Student: The target is TsaE, a tRNA threonylcarbamoyladenosine biosynthesis protein from a Thiotrichales bacterium, possibly just one domain: MQQLGATLALAIPKDKVTVIFLHGDLGAGKTTLVQGFIKALGYTGNVTSPTYNLVTEYPSLTPAVYHFDLYRLNSPEELEFMGIRDYFVSSSISLLEWPENGRGCLPVADIEITIAIQDISRVVNIKQL

The starting design is a 78-residue minibinder: RRARLRRARFRRRRGRRRSVTVTVEIFEGEPTEESEREMEDALARAVGIVLNYFPMPEDMTEEDLIERVRELRREANQ

What is the site like?

Tutor: It spans a target helix, from Gln3 to Ala11, and a strand, from Arg122 to Gln128, plus nearby loop residues. All structures and outcomes here are computed predictions, and none comes from an assay. The starting design has no reliable placement on the target.

Student: What does P55F do in the binder's helix?

Tutor: Predicted affinity rises, making this mutant the current lead. The binder now docks, with Phe55 against the target's Pro13. That contact may help, but so may removing proline, which disrupts helical hydrogen bonding.

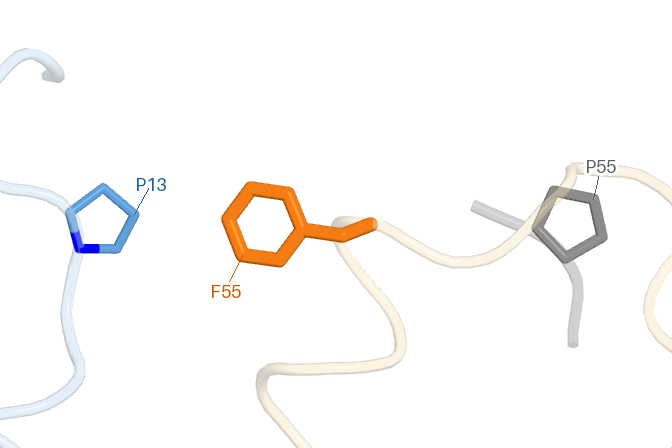
P55F near Pro13, with the old binder overlaid on the new pose: old side chain gray, new orange, target residues blue. Each close-up shows one of several predicted models, with close polar atoms joined by dashes; the text counts only contacts that most of the models share.

Student: And V24L, in the binder's strand?

Tutor: Predicted affinity holds steady, so Val24 stays. Either residue makes a backbone hydrogen bond with the target's Val124. Binder Leu43 gains contact with target Thr7, to no evident benefit.

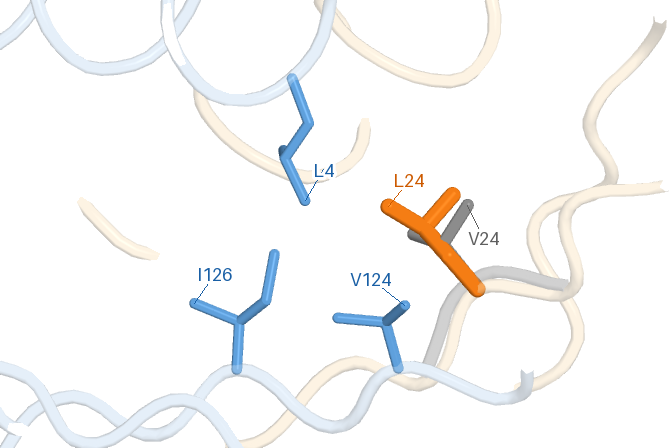
V24L beside the target's Leu4, Val124 and Ile126.

Student: What about T23I with E36I?

Tutor: Predicted affinity falls sharply. In the lead, Thr23 hydrogen-bonds to the target's Asn125 and Glu36 to its Gln3. Isoleucine side chains can do neither, and the mutant has no dependable pose. Either mutation, or both, could be responsible.

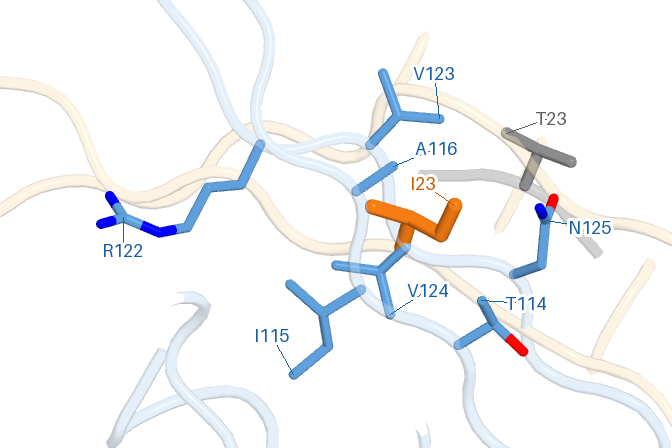
T23I, overlaid on the earlier pose, near the target's Val123, Val124 and Asn125.

Student: Suppose we pair E36D with F55L?

Tutor: There is no real change in predicted affinity, and neither is kept. The shorter Asp36 loses the bond to target Gln3, while Leu55 touches target Ala11 as well as Pro13. The effects may cancel, or both may be small.

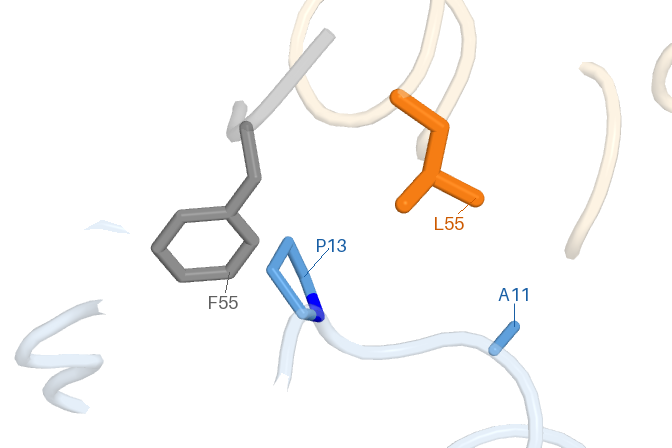
F55L by the target's Ala11 and Pro13, with the old binder overlaid on the new pose.

Student: How does E28M fare, in a binder loop?

Tutor: It leaves predicted affinity about level, so Glu28 remains. Methionine keeps the backbone bond to target Ile120 and swaps a salt bridge with Arg122 for packing against Ile120, apparently an even trade.

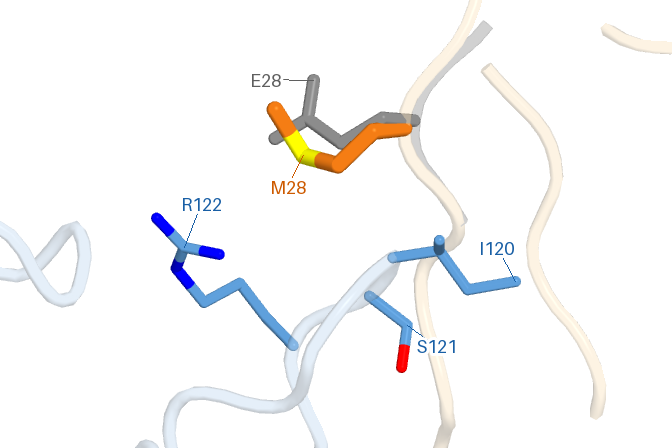
E28M with the target's Ile120, Ser121 and Arg122.

Student: And methionine in the strand, I26M?

Tutor: Predicted affinity falls. Both residues touch the target's Met1 and bond to its Arg122 backbone, so the contacts offer no explanation. Perhaps branched isoleucine supports the strand better than flexible methionine.

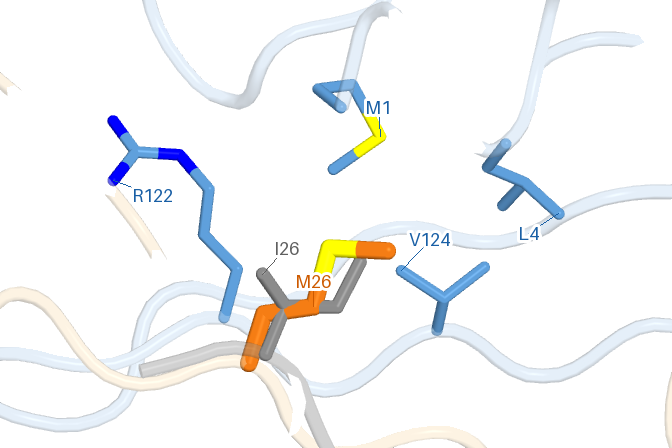
I26M among the target's Met1, Leu4, Arg122 and Val124.

Student: What happens with L51Y, on the helix?

Tutor: This lowers predicted affinity too. Leu51 rests against the target's Ala11 and Ile12, whereas with tyrosine the binder's placement becomes uncertain. A large ring with a polar tip may fit this nonpolar patch poorly.

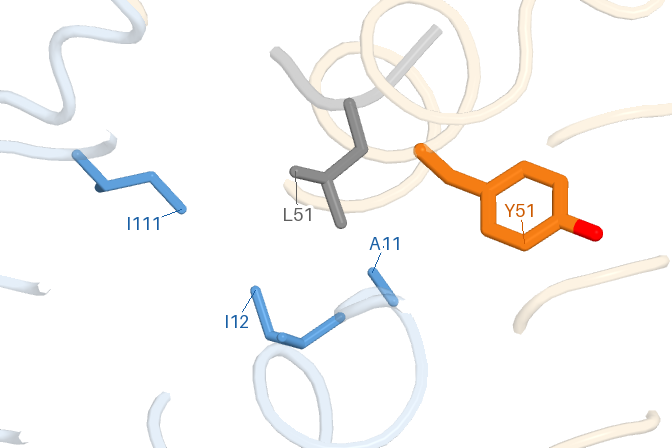
L51Y near the target's Ala11, Ile12 and Ile111.

Student: What about F54K, one helical turn along?

Tutor: Predicted affinity rises, and this becomes the current lead. Phe54 simply lay against target Gln128. Lysine keeps that contact, forms a salt bridge with Asp110 and hydrogen-bonds to the Leu129 backbone. Its long, positively charged side chain seems to suit this polar spot, even though binder Glu28 loses its links to Ile120 and Arg122.

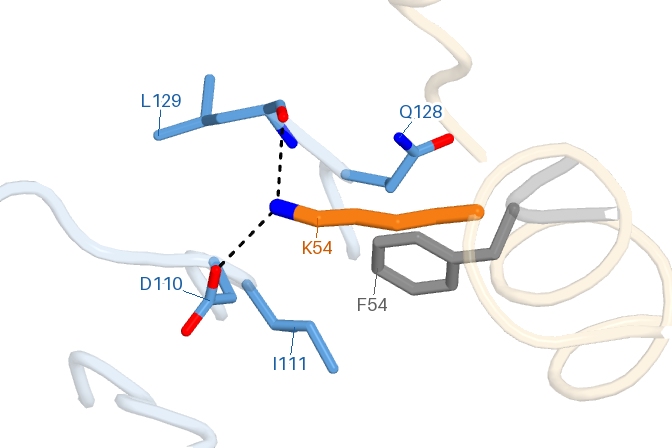
F54K with the target's Asp110, Gln128 and Leu129.

Student: What does I26P do?

Tutor: It brings a steep fall in predicted affinity. Ile26 touches target Met1 and Leu4 and pairs with the Arg122 backbone; with proline, no convincing pose remains. Proline lacks a backbone NH and distorts strands, so it probably breaks the pairing.

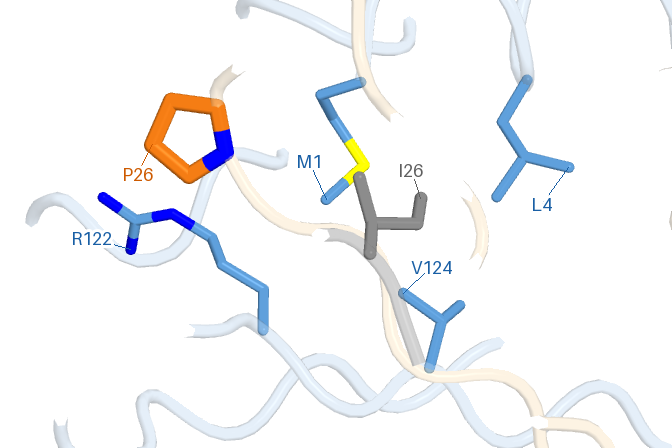
I26P, overlaid on the earlier pose, near the target's Met1, Leu4 and Arg122.

Student: And adding a hydroxyl with F55Y?

Tutor: Predicted affinity hardly moves, and the lead stands. Phe55 now contacts target Pro13, Asp110 and Ile111, while tyrosine retains only Pro13. The other two contacts seem to count for little.

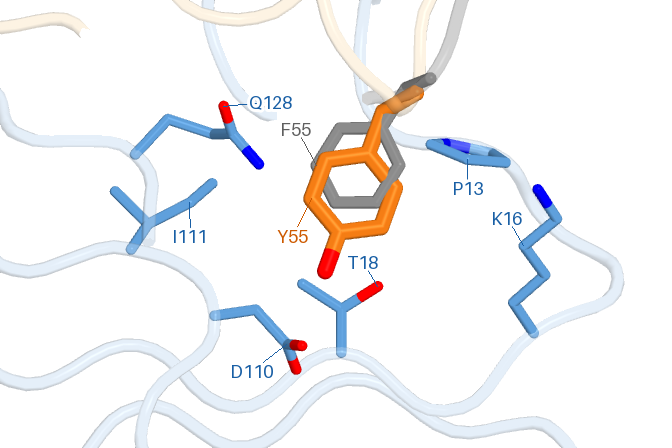
F55Y with the target's Pro13, Asp110 and Ile111.

Student: What about F55L by itself?

Tutor: Predicted affinity rises, giving a new lead. Leucine gives up all of phenylalanine's contacts and has no consistent target partner. Elsewhere, binder Thr21 meets Asn125, Glu28 regains its Arg122 salt bridge, and Val50 makes a backbone hydrogen bond to Gln128, though Leu72 leaves target Leu10. The smaller side chain may let the whole binder settle better.

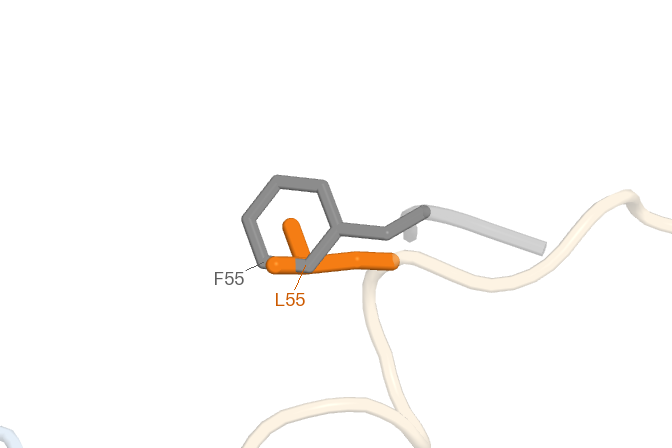
F55L, with the old binder overlaid on the new pose and no target residue close enough to draw.

Student: How do V24L and M56Y do together?

Tutor: Predicted affinity falls. Leu24 keeps its backbone bond and reaches target Leu4. Loop residue Met56 had no stable contact, whereas Tyr56 touches target Pro13 and hydrogen-bonds to the Ala11 backbone. Despite these and other gains, binder Thr21, Ile26 and Met39 lose their contacts with Asn125, Met1 and Gln3, respectively.

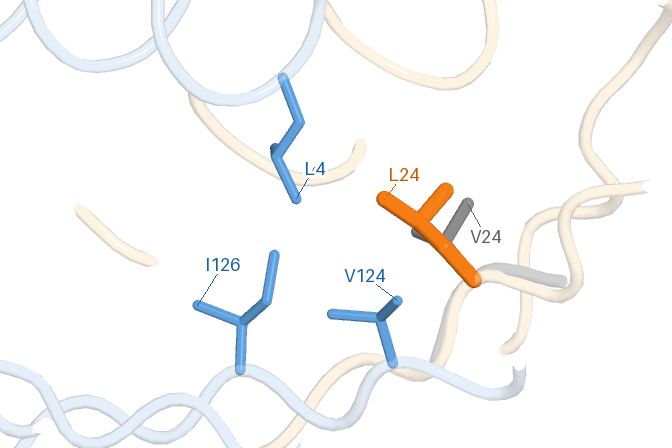
V24L from the double mutant, near the target's Leu4, Val124 and Ile126.

Student: And V24L alone on this lead?

Tutor: Again predicted affinity falls, so the loss doesn't require Tyr56. The bond to target Val124 survives, and binder Leu55 and Leu72 gain contacts, but Thr21 loses Asn125, Ile26 loses Met1, and Val50 loses its Gln128 bond. Leucine was neutral earlier, so its bulk may matter only in the way this lead sits.

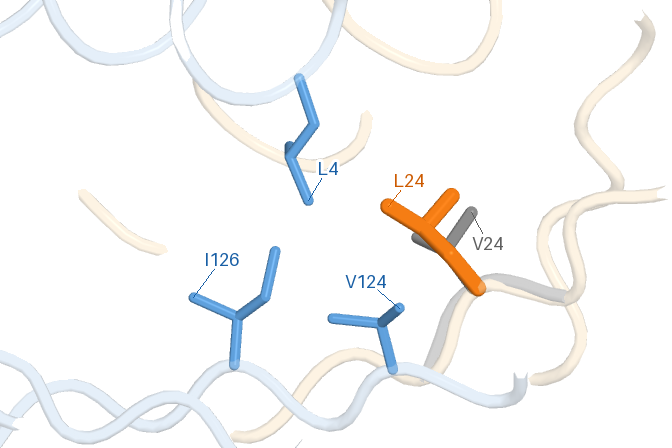
V24L alone, near the target's Leu4, Val124 and Ile126.

Student: What if M56Y comes with R18V?

Tutor: The pair lowers predicted affinity. Strand position 18 only grazes target Gln128 and Leu129 with either residue. Tyr56 again engages Ala11 and Pro13, and other packing appears, but the binder's Glu28 salt bridge and Val50 hydrogen bond disappear. Those losses may outweigh the gains, though neither mutation can be singled out.

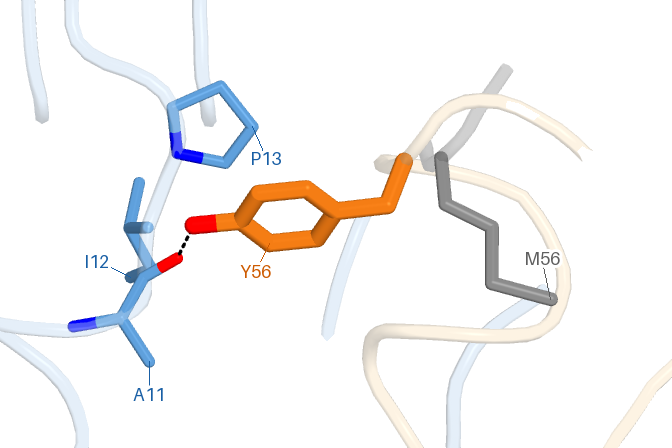
M56Y by the target's Ala11, Ile12 and Pro13, with the old binder overlaid on the new pose.

Student: How about S19T with L51V?

Tutor: Predicted affinity falls here as well. Ser19 brushed target Lys127 and Gln128, while Thr19 leans on Leu129. Val51 keeps leucine's contacts with Ala11 and Ile12. Binder Thr21 comes away from Asn125, which might contribute, but the two mutations' effects can't be separated.

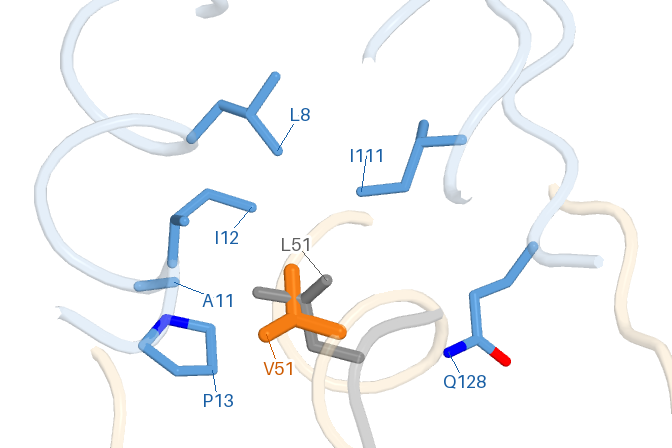
L51V amid the target's Leu8, Ala11, Ile12 and Ile111.

Student: And V20H with I26Y, both in the strand?

Tutor: The fall in predicted affinity is large. Val20 paired with the target's Gln128 backbone, and Ile26 with Arg122 while touching Met1. The mutant finds no trustworthy pose. Rings at both ends of the paired stretch may crowd it, though one might be enough.

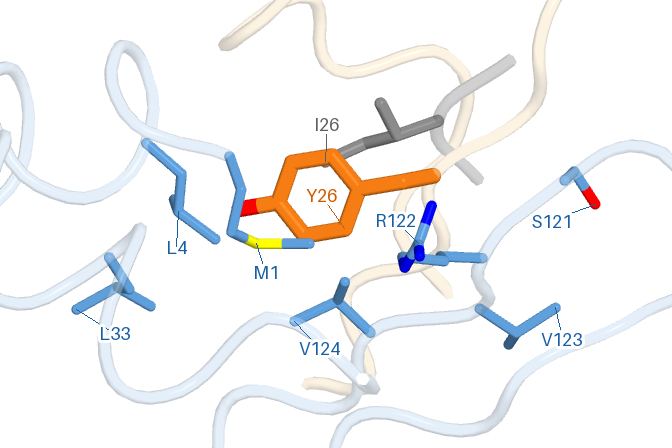
I26Y, overlaid on the earlier pose, near the target's Met1, Leu4 and Arg122.

Student: What does combining R18V and L51V give?

Tutor: Predicted affinity rises, and both join the current lead. Val18 still only skims target Gln128 and Leu129, Val51 keeps Ala11 but loses Ile12, and binder Leu43 leaves Thr7. These contacts don't account for the gain. Each mutation appeared earlier in a losing pair and neither is tested alone, so the credit belongs to the combination.

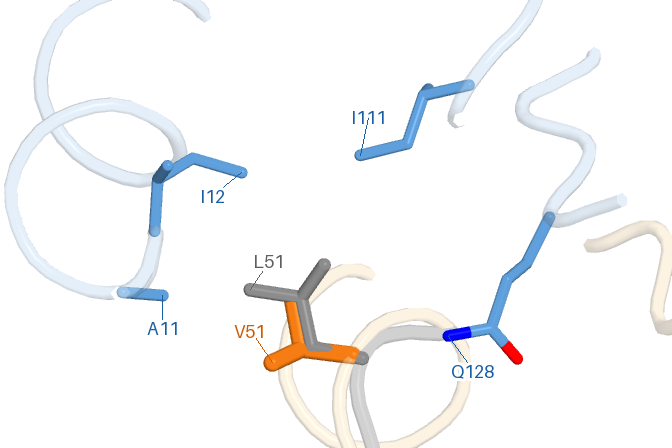
L51V near the target's Ala11, Ile12, Ile111 and Gln128.

Student: What about restoring the ring with L55F?

Tutor: Predicted affinity falls, so Leu55 stays. Leucine had no lasting contact, and phenylalanine only brushes target Lys16 and Gln128, while binder Thr21 loses Asn125. As before, the ring may interfere with how the binder settles.

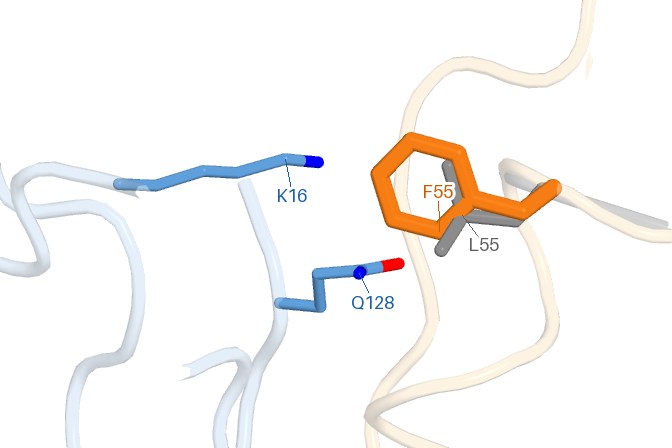
L55F near the target's Lys16 and Gln128.

Student: Which design comes out best, then?

Tutor: The one carrying R18V, L51V, F54K and P55L, with a confidently modelled interface and predicted affinity far above the start: RRARLRRARFRRRRGRRVSVTVTVEIFEGEPTEESEREMEDALARAVGIVVNYKLMPEDMTEEDLIERVRELRREANQ

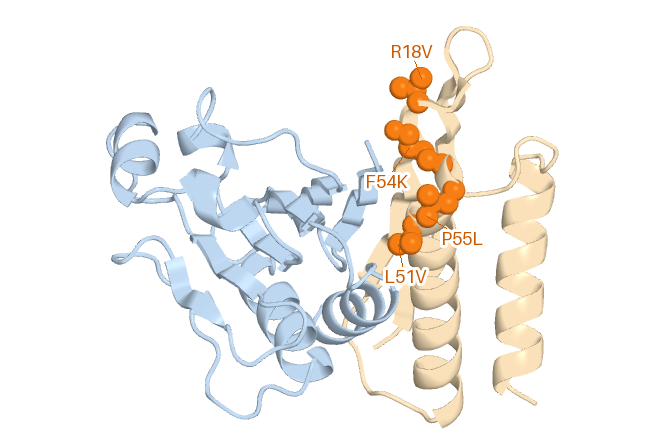
The final complex, with the target pale blue, the binder pale orange and side chains differing from the start as orange spheres.

Student: So what does this target want from a binder?

Tutor: The predictions favor a strand paired with the target's strand. Binder Val20, Val22, Val24 and Ile26 make backbone bonds to Gln128, Ile126, Val124 and Arg122, and compact, branched side chains seem to suit them. Thr21 and Phe27 add packing, while polar Thr23 and Glu25 bond to Asn125 and Ser121. Glu28 forms a salt bridge with Arg122, though methionine did as well there in an earlier lead.

They also favor a helix that lays nonpolar Met39, Leu43, Val47 and Val51 along the target helix from Gln3 to Ala11, with Val50 against Ile126 and Gln128. Position 54 prefers lysine, which reaches Gln128 and Leu129, and with it in place, position 55 prefers leucine to phenylalanine.

They argue against proline at 26 or 55, methionine at 26, tyrosine at 51 and, in a later lead, leucine at 24. The pairs T23I with E36I and V20H with I26Y are also best avoided, as are new contacts that come at the expense of those along the strand.